# Mutating a minibinder against a barstar domain protein

The target was a barstar (barnase inhibitor) domain-containing protein from Enterococcaceae.

Target sequence: MKNQLFRIAKSEKEVIKNDMYNRGYFVVEIDSVILKNYKILMKTMAGKFKFPHVVTNFNSLNDYMTDLDWLDNKVGYTIFINKFHEISCVSYDESIRIAESSFCGMMRWLYYWEEEITKVTGYWDEESRTFSGGLSPKRFNIYLVD

Starting binder: SERRERLERKFGVALKRFLNVLQNPPSDKNPRIPIFDFDEELDEEELEAVKKNPDLQKIIEKFLSWID

Computed backbone of the complex, before any changes:
């Protein structure tokens, strides 16, 4: 299974969530309305993911979300964004603003855990002329729940 | 580079789909709507629509700048 982002009906959540628990995922649930307020988003993510420090900007949030070593989870991470219908009836201009902030951040995390982690944690060995040592990908899934 | 172009295409289609799902909720017949899947083959019509939308292009450039 590769990292994925889906919008799902509310009735699908418990089946997916139970499967994630049974597989050993670290599971987080947040309400979609926090995506509209950067301060609340950062405080909520820090609390839910047990960040070791306070986060006040997107760069720091991204740094922690691409680390997560303090959670000591070997399987991966799943985020449920609940009540997504509460933000799905927005103007086009507002939808662009949500995409510019929250969607870009979510996609960076999905991409990091699938592909970038191996590249940025490995090294080039000049003697053997090989690339080695990179960490394996972890699962990172996001579900937008009605 | 090939990697940057692949990311640009995949992110662009996912972005278009994200904007669509903000307006189009799931249903009994379609209870799981994919926005992004690494293994999905990309639809040429979606790719062309993304290229023609300057709002999407601006967001794509922002995303790619974070990856670099």
């Amino acid at each position: 299974m590769k990292n994925q982002l889906f919008r799902i009906a509310k009735s699908e959540k418990e089946v997916i969530k139970n499967d994630m628990y049974n597989r050993g995922y670290f599971v987080v649930e947040i309400d979609s309305v926090i995506l509209k307020n950067y301060k609340i988003l950062m405080k909520t993510m820090a609390g839910k993911f047990k960040f070791p420090h306070v986060v006040t900007n997107f760069n720091s949030l991204n740094d922690y979300m691409t680390d997560l070593d303090w959670l000591d989870n070997k399987v991966g991470y799943t985020i449920f964004i609940n009540k997504f219908h509460e933000i799905s009836c927005v103007s086009y201009d507002e939808s662009i603003r949500i995409a510019e902030s929250s969607f870009c951040g979510m996609m960076r995390w999905l991409y990091y855990w699938e592909e970038e982690i191996t590249k940025v944690t490995g090294y080039w060995d000049e003697e053997s002329r090989t690339f080695s040592g990179g960490l394996s990908p972890k699962r990172f899934n996001i579900y937008l729940v009605d | 580079s090939e990697r940057r172009e692949r990311l640009e295409r995949k992110f662009g289609v996912a972005l278009k789909r994200f904007l669509n799902v903000l307006q189009n909720p799931p249903s009994d017949k379609n209870p799981r709507i994919p926005i992004f899947d690494f293994d999905e083959e990309l639809d040429e019509e979606e790719l062309e629509a993304v290229k023609k939308n300057p709002d999407l292009q601006k967001i794509i450039e922002k995303f790619l700048s974070w990856i670099d």

Nothing was measured in a laboratory: all structures and effects on binding were computational predictions.

## 1. p.Leu22Phe and p.Ser65Lys

The candidate carrying p.Leu22Phe in helix 1 and p.Ser65Lys in helix 3 scored above the starting binder and became the baseline. Binder Leu22 had rested against target Phe84, Ser88 and Ser95, whereas Phe22 kept only Ser88. Position 65 had no stable partner before or after. Binder Trp66 gained contacts with target Phe58, Asn62 and Gly105, but hydrogen bonds were lost elsewhere. The contacts did not clearly explain the gain, and neither mutation could be credited alone.

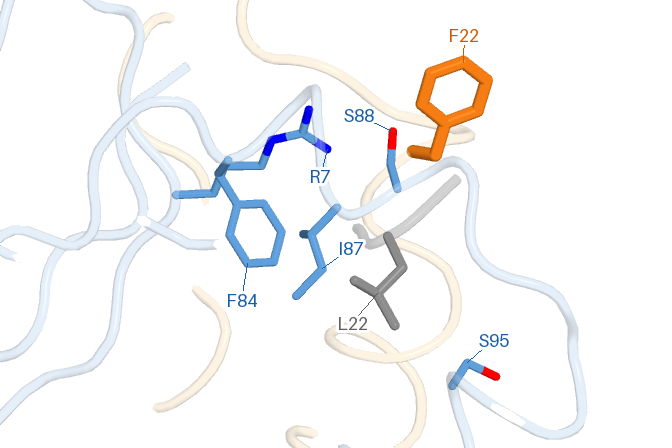
The p.Leu22Phe site, with the old side chain gray, the new one orange, and target residues including Phe84, Ser88 and Ser95 blue. Throughout, dashed lines are the polar contacts of just the one model drawn; some don't hold up in repeat predictions, and the text doesn't count them.

## 2. p.Pro25Gly

With the loop mutation p.Pro25Gly, predicted binding was essentially unchanged, and the baseline stood. The proline had only grazed target Arg7 and Asp146, and glycine still grazed Arg7. The rigid ring apparently contributed little here.

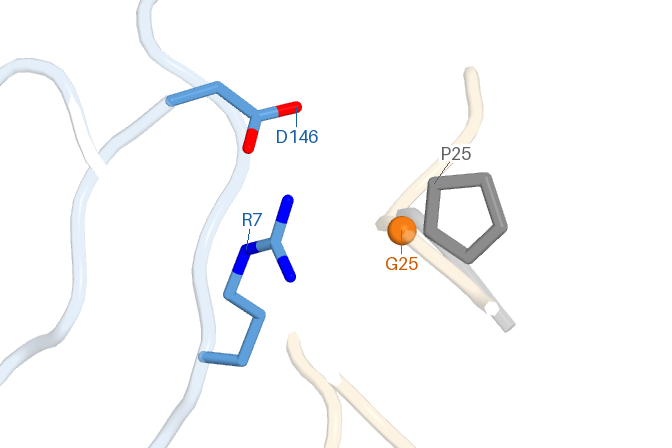
The p.Pro25Gly site beside target Arg7 and Asp146.

## 3. p.Arg3Ala and p.Leu7Ile

Together, p.Arg3Ala and p.Leu7Ile in helix 1 scored about level with the baseline and were not kept. Alanine removed a positive charge near target Lys119, while isoleucine lay against target Tyr111 as leucine had. Easing a possible repulsion while conserving the hydrophobic contact brought no evident net benefit.

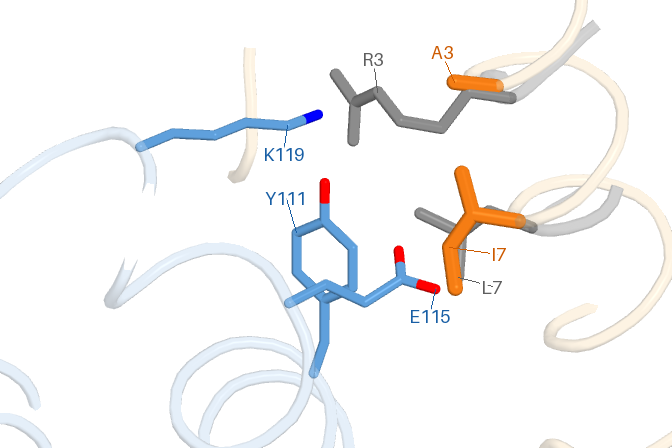
Mutations p.Arg3Ala and p.Leu7Ile with target Tyr111, Glu115 and Lys119.

## 4. p.Phe36His and p.Ile59Val

Predicted binding improved with p.Phe36His in the binder's strand and p.Ile59Val in helix 3, so both entered the baseline. His36 preserved the backbone hydrogen bond to target Leu5 and the contact with Met107, while also reaching target Leu110 and hydrogen bonding to Glu114. A ring with polar nitrogens plausibly suited this partly hydrophobic, partly acidic patch. The smaller Val59 exchanged target Ile96 for Ala99 and retained Glu100. Either mutation could have supplied the gain.

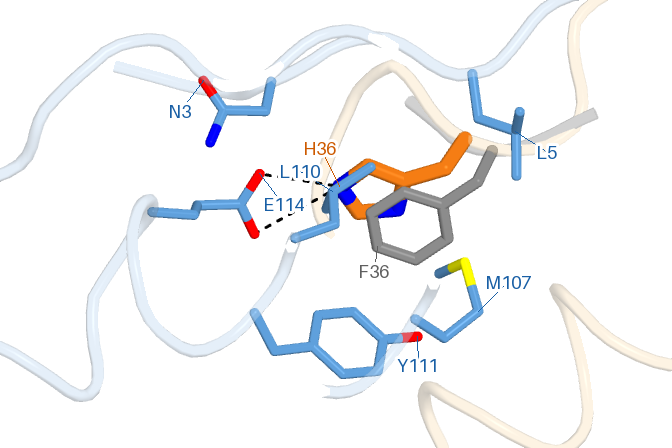
The p.Phe36His site among target Leu5, Met107, Leu110 and Glu114.

## 5. p.Asp37Trp

The strand mutation p.Asp37Trp was inferior by the score and was dropped. Aspartate had packed against target Phe6, but tryptophan merely brushed target Asn3, Gln4 and Phe6. The large ring seemed to find no place to settle, so extra hydrophobic surface did not translate into closer packing.

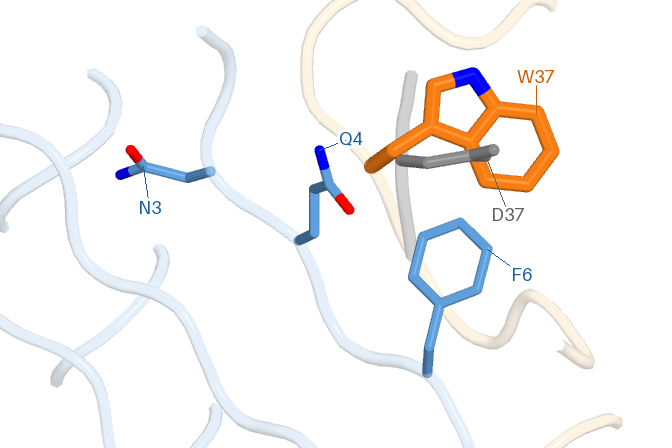
The p.Asp37Trp site with target Asn3, Gln4 and Phe6.

## 6. p.Ala14Gly

By the model, p.Ala14Gly in helix 1 made the candidate less likely to bind than the baseline, and alanine stayed. Its methyl group had sat against target Phe103, which glycine hardly reached. Both the lost packing and glycine's tendency to destabilize helices could have contributed.

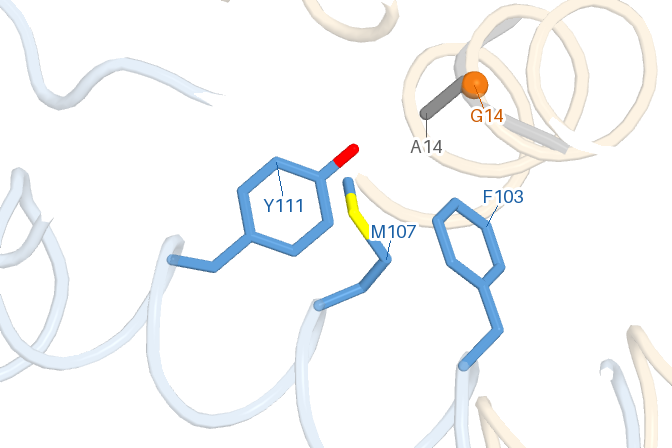
The p.Ala14Gly site near target Phe103, Met107 and Tyr111.

## 7. p.Ile35Thr

The candidate with p.Ile35Thr in the strand scored far below the baseline and was discarded. Threonine kept the backbone pairing and packing with target Leu5, and even added a hydrogen bond to that residue's backbone. However, it lost isoleucine's contact with target Phe103. The added polar bond apparently could not replace a hydrophobic side chain bridging the target's strand and helix.

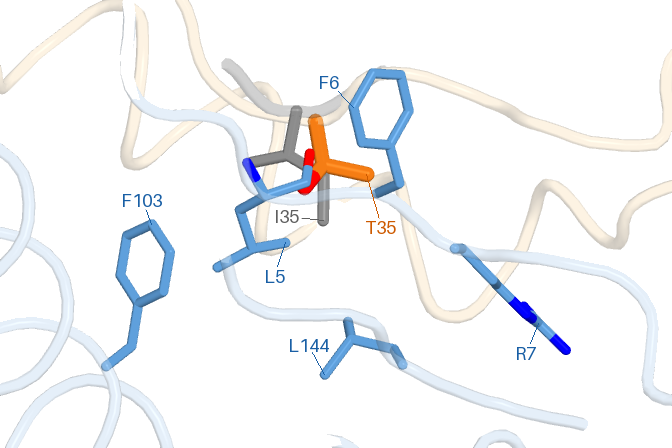
The p.Ile35Thr site with target Leu5, Phe103 and Leu144.

## 8. p.Lys10Arg and p.Trp66Lys

Combining p.Lys10Arg in helix 1 with p.Trp66Lys in helix 3 reduced predicted binding, so neither was retained. Binder Lys10 had formed salt bridges with target Glu114 and Glu115, plus packing and a backbone hydrogen bond with Tyr111. Arginine, despite having the same charge, only skimmed target Tyr111. Binder Lys66 traded tryptophan's packing against target Arg108 for backbone-mediated hydrogen bonds with Glu100 and Arg108. The costs at the two sites could not be separated.

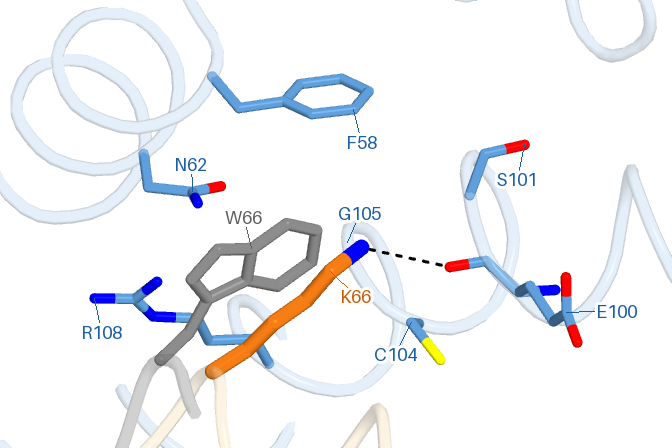
The p.Trp66Lys site with target Phe58, Glu100, Cys104 and Arg108.

## 9. p.Pro26Tyr and p.Val59Ala

The pair p.Pro26Tyr in the loop and p.Val59Ala in helix 3 was far inferior by the score, leaving the baseline in place. Binder Pro26 had nestled against target Arg7, Ile8, Ala9 and Asp146; tyrosine made only a glancing contact with Arg7. Binder Ala59 kept target Glu100 but lost Ala99. A disrupted loop fit was a plausible cause, although the shorter helix side chain may have shared responsibility.

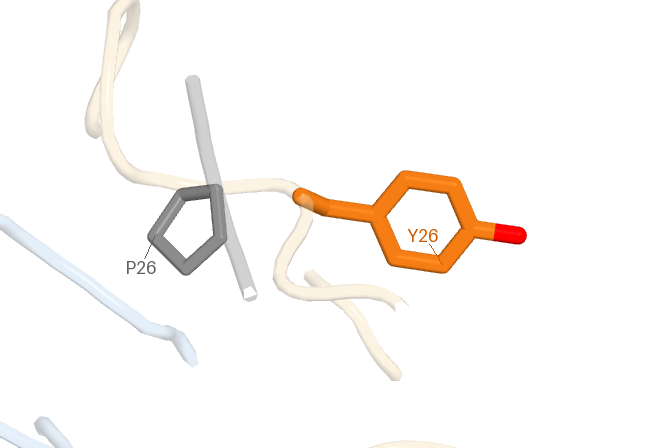
The p.Pro26Tyr site, with the old binder superimposed on the new pose and no target residue near enough to draw.

## 10. p.Pro31Asn

Predicted binding was greatly reduced by p.Pro31Asn, just before the binder's strand, and the baseline kept proline. That residue had shared a backbone hydrogen bond with target Ala9 and leaned on Glu12, whereas asparagine touched both only faintly. Proline restricts backbone rotation, so it may have held its carbonyl in position for that bond.

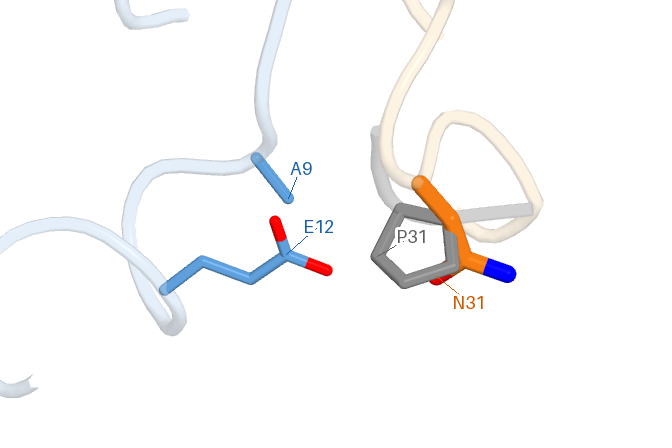
The p.Pro31Asn site beside target Ala9 and Glu12.

## 11. p.Arg32Tyr and p.Ile35Asn

With p.Arg32Tyr and p.Ile35Asn, both in the strand, the candidate scored far below the baseline and was set aside. Binder Arg32 had stretched across target Phe6, Ile8, Glu12 and Ile16, forming a salt bridge with Glu12; tyrosine met only target Arg7. Binder Asn35 contacted target Phe6 instead of Leu5 and Phe103, and its backbone pairing with Leu5 vanished. This agreed with a hydrophobic preference at position 35, without isolating it.

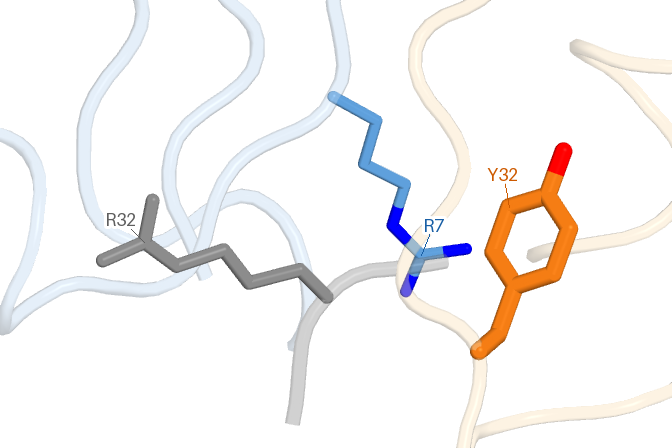
The p.Arg32Tyr site with target Arg7, the old binder being overlaid on the new pose.

## 12. p.Trp66Met

The helix 3 mutation p.Trp66Met was superior by the score and joined the baseline. In the preceding baseline, tryptophan had packed only against target Arg108. Methionine kept that contact, added a backbone hydrogen bond to it, and reached target Phe58 and Cys104. Its flexible, nonpolar chain probably fitted this surface more readily than a rigid indole, without the charge that lysine had brought.

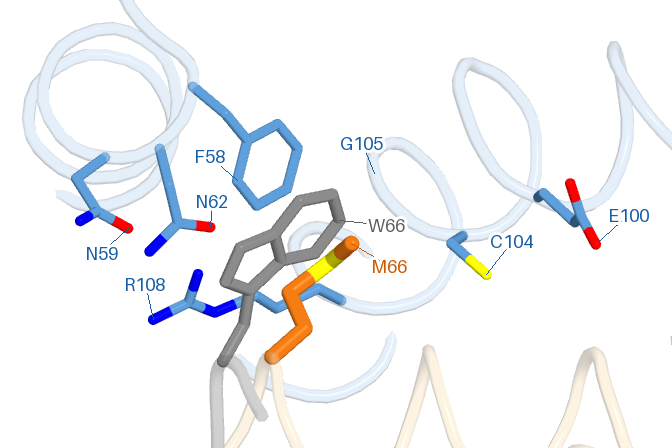
The p.Trp66Met site among target Phe58, Cys104 and Arg108.

## 13. p.His36Ser

After p.His36Ser in the strand, the candidate was less likely to bind, by the model, so histidine remained. Serine preserved only the backbone pairing with target Leu5. Gone were the packing against target Met107, Leu110 and Tyr111 and the hydrogen bonds to Glu114 and the Asn3 backbone. Polarity alone seemed insufficient without the reach of a ring.

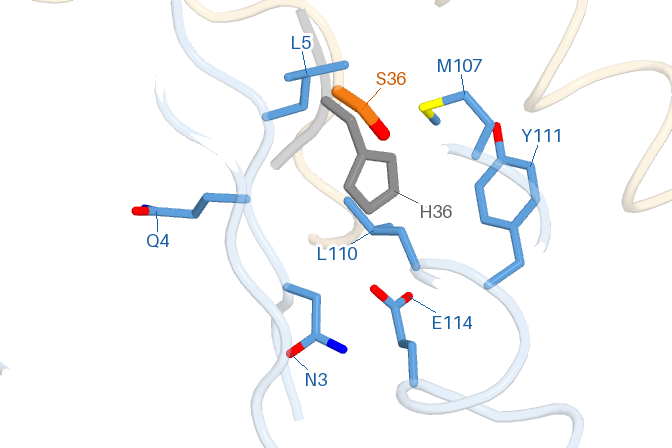
The p.His36Ser site with target Asn3, Leu5, Met107, Leu110, Tyr111 and Glu114.

## 14. p.Leu15Pro and p.Gln23Ala

The helix 1 mutations p.Leu15Pro and p.Gln23Ala scored far below the baseline and were rejected. Binder Leu15 had packed against target Phe103, while Gln23 had scarcely met target Ser88. The model could not place this candidate reliably, so its new contacts were unknown. Proline lacks the amide hydrogen needed within a helix, making it the likelier culprit, though it was not tested alone.

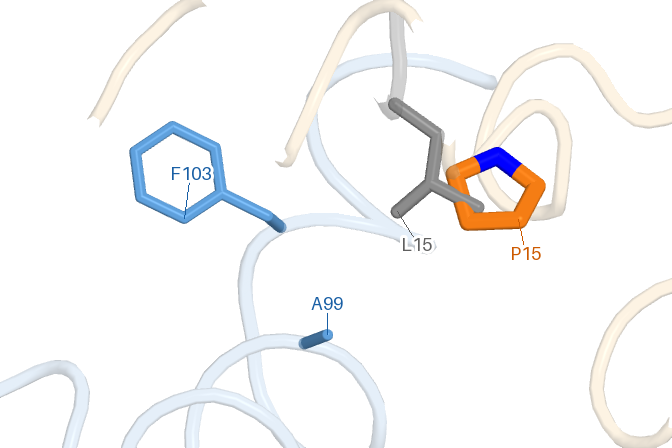
The p.Leu15Pro site with target Ala99 and Phe103.

## 15. p.Leu7Glu and p.Arg32Leu

Introducing p.Leu7Glu in helix 1 and p.Arg32Leu in the strand sharply reduced predicted binding, and the baseline held. Binder Glu7 still lay against target Tyr111 but brought a negative charge near Glu115. Binder Leu32 retained packing with target Phe6, Ile8 and Glu12, while losing Ile16 and the Glu12 salt bridge. Both mutations plausibly worsened the charge match with the target, in unknown proportions.

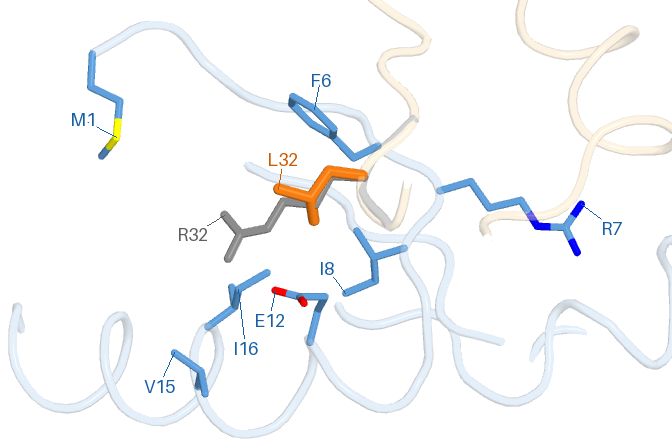
The p.Arg32Leu site among target Phe6, Ile8, Glu12 and Ile16.

## 16. p.Pro31Asp and p.Phe63Trp

The candidate with p.Pro31Asp in the loop and p.Phe63Trp in helix 3 was far inferior by the score and was not adopted. Like asparagine before it, aspartate lost the backbone bond to target Ala9. Binder Trp63 kept target Cys104 and Met107 and hydrogen bonded to the Cys104 backbone, but gave up target Arg108 and Tyr111. Replacing Pro31 had already been very costly alone, so tryptophan's own effect remained uncertain.

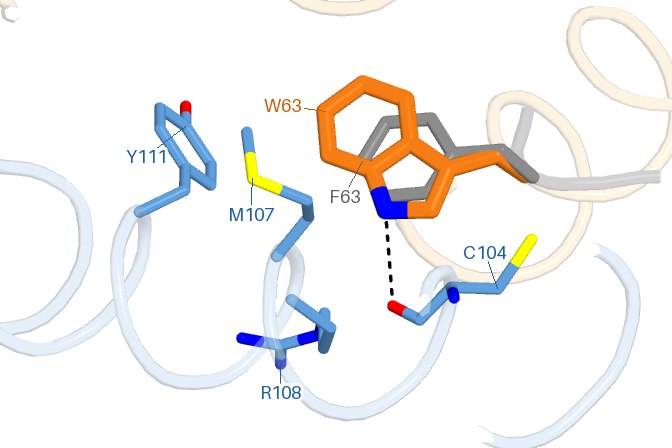
The p.Phe63Trp site with target Cys104, Met107, Arg108 and Tyr111.

## What the predictions favored

The best design was candidate 12, which scored far above the start and carried p.Leu22Phe, p.Phe36His, p.Ile59Val, p.Ser65Lys and p.Trp66Met.

Final binder: SERRERLERKFGVALKRFLNVFQNPPSDKNPRIPIHDFDEELDEEELEAVKKNPDLQKVIEKFLKMID

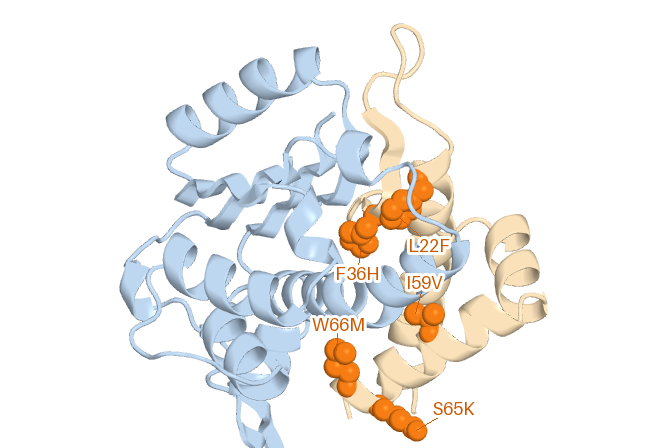
The final complex, with the target pale blue, the binder pale orange and side chains that differ from the start as orange spheres.

The predictions favored a binder strand paired with the target backbone at Leu5 and Arg7, with binder Pro31 extending the pairing to target Ala9. Single mutations supported rigid Pro31 and hydrophobic Ile35 most strongly, followed by the ring of His36 and a compact Asp37. Paired mutations suggested keeping Pro26 in the loop and a long, positive Arg32 beside target Glu12.

In the binder's helices, the model favored nonpolar cover for target Phe103, supplied by Phe11, Leu15 and Phe18, and alanine over glycine at position 14. In the final complex, binder Phe22 lay among target Phe84, Ile87, Val90 and Ile98, while binder Phe63 and flexible Met66 covered target Cys104 and Arg108. Positive binder residues Arg3, Arg6 and Lys10 faced the target's acidic run from Glu114 to Glu116, although Arg3 had seemed dispensable in an earlier baseline.

The predictions disfavored polar residues at binder position 35, replacement of Pro31, serine at 36 and tryptophan at 37. Less directly, they argued against proline within helix 1, negative charge near target Glu115, and trading close packing for an extra hydrogen bond.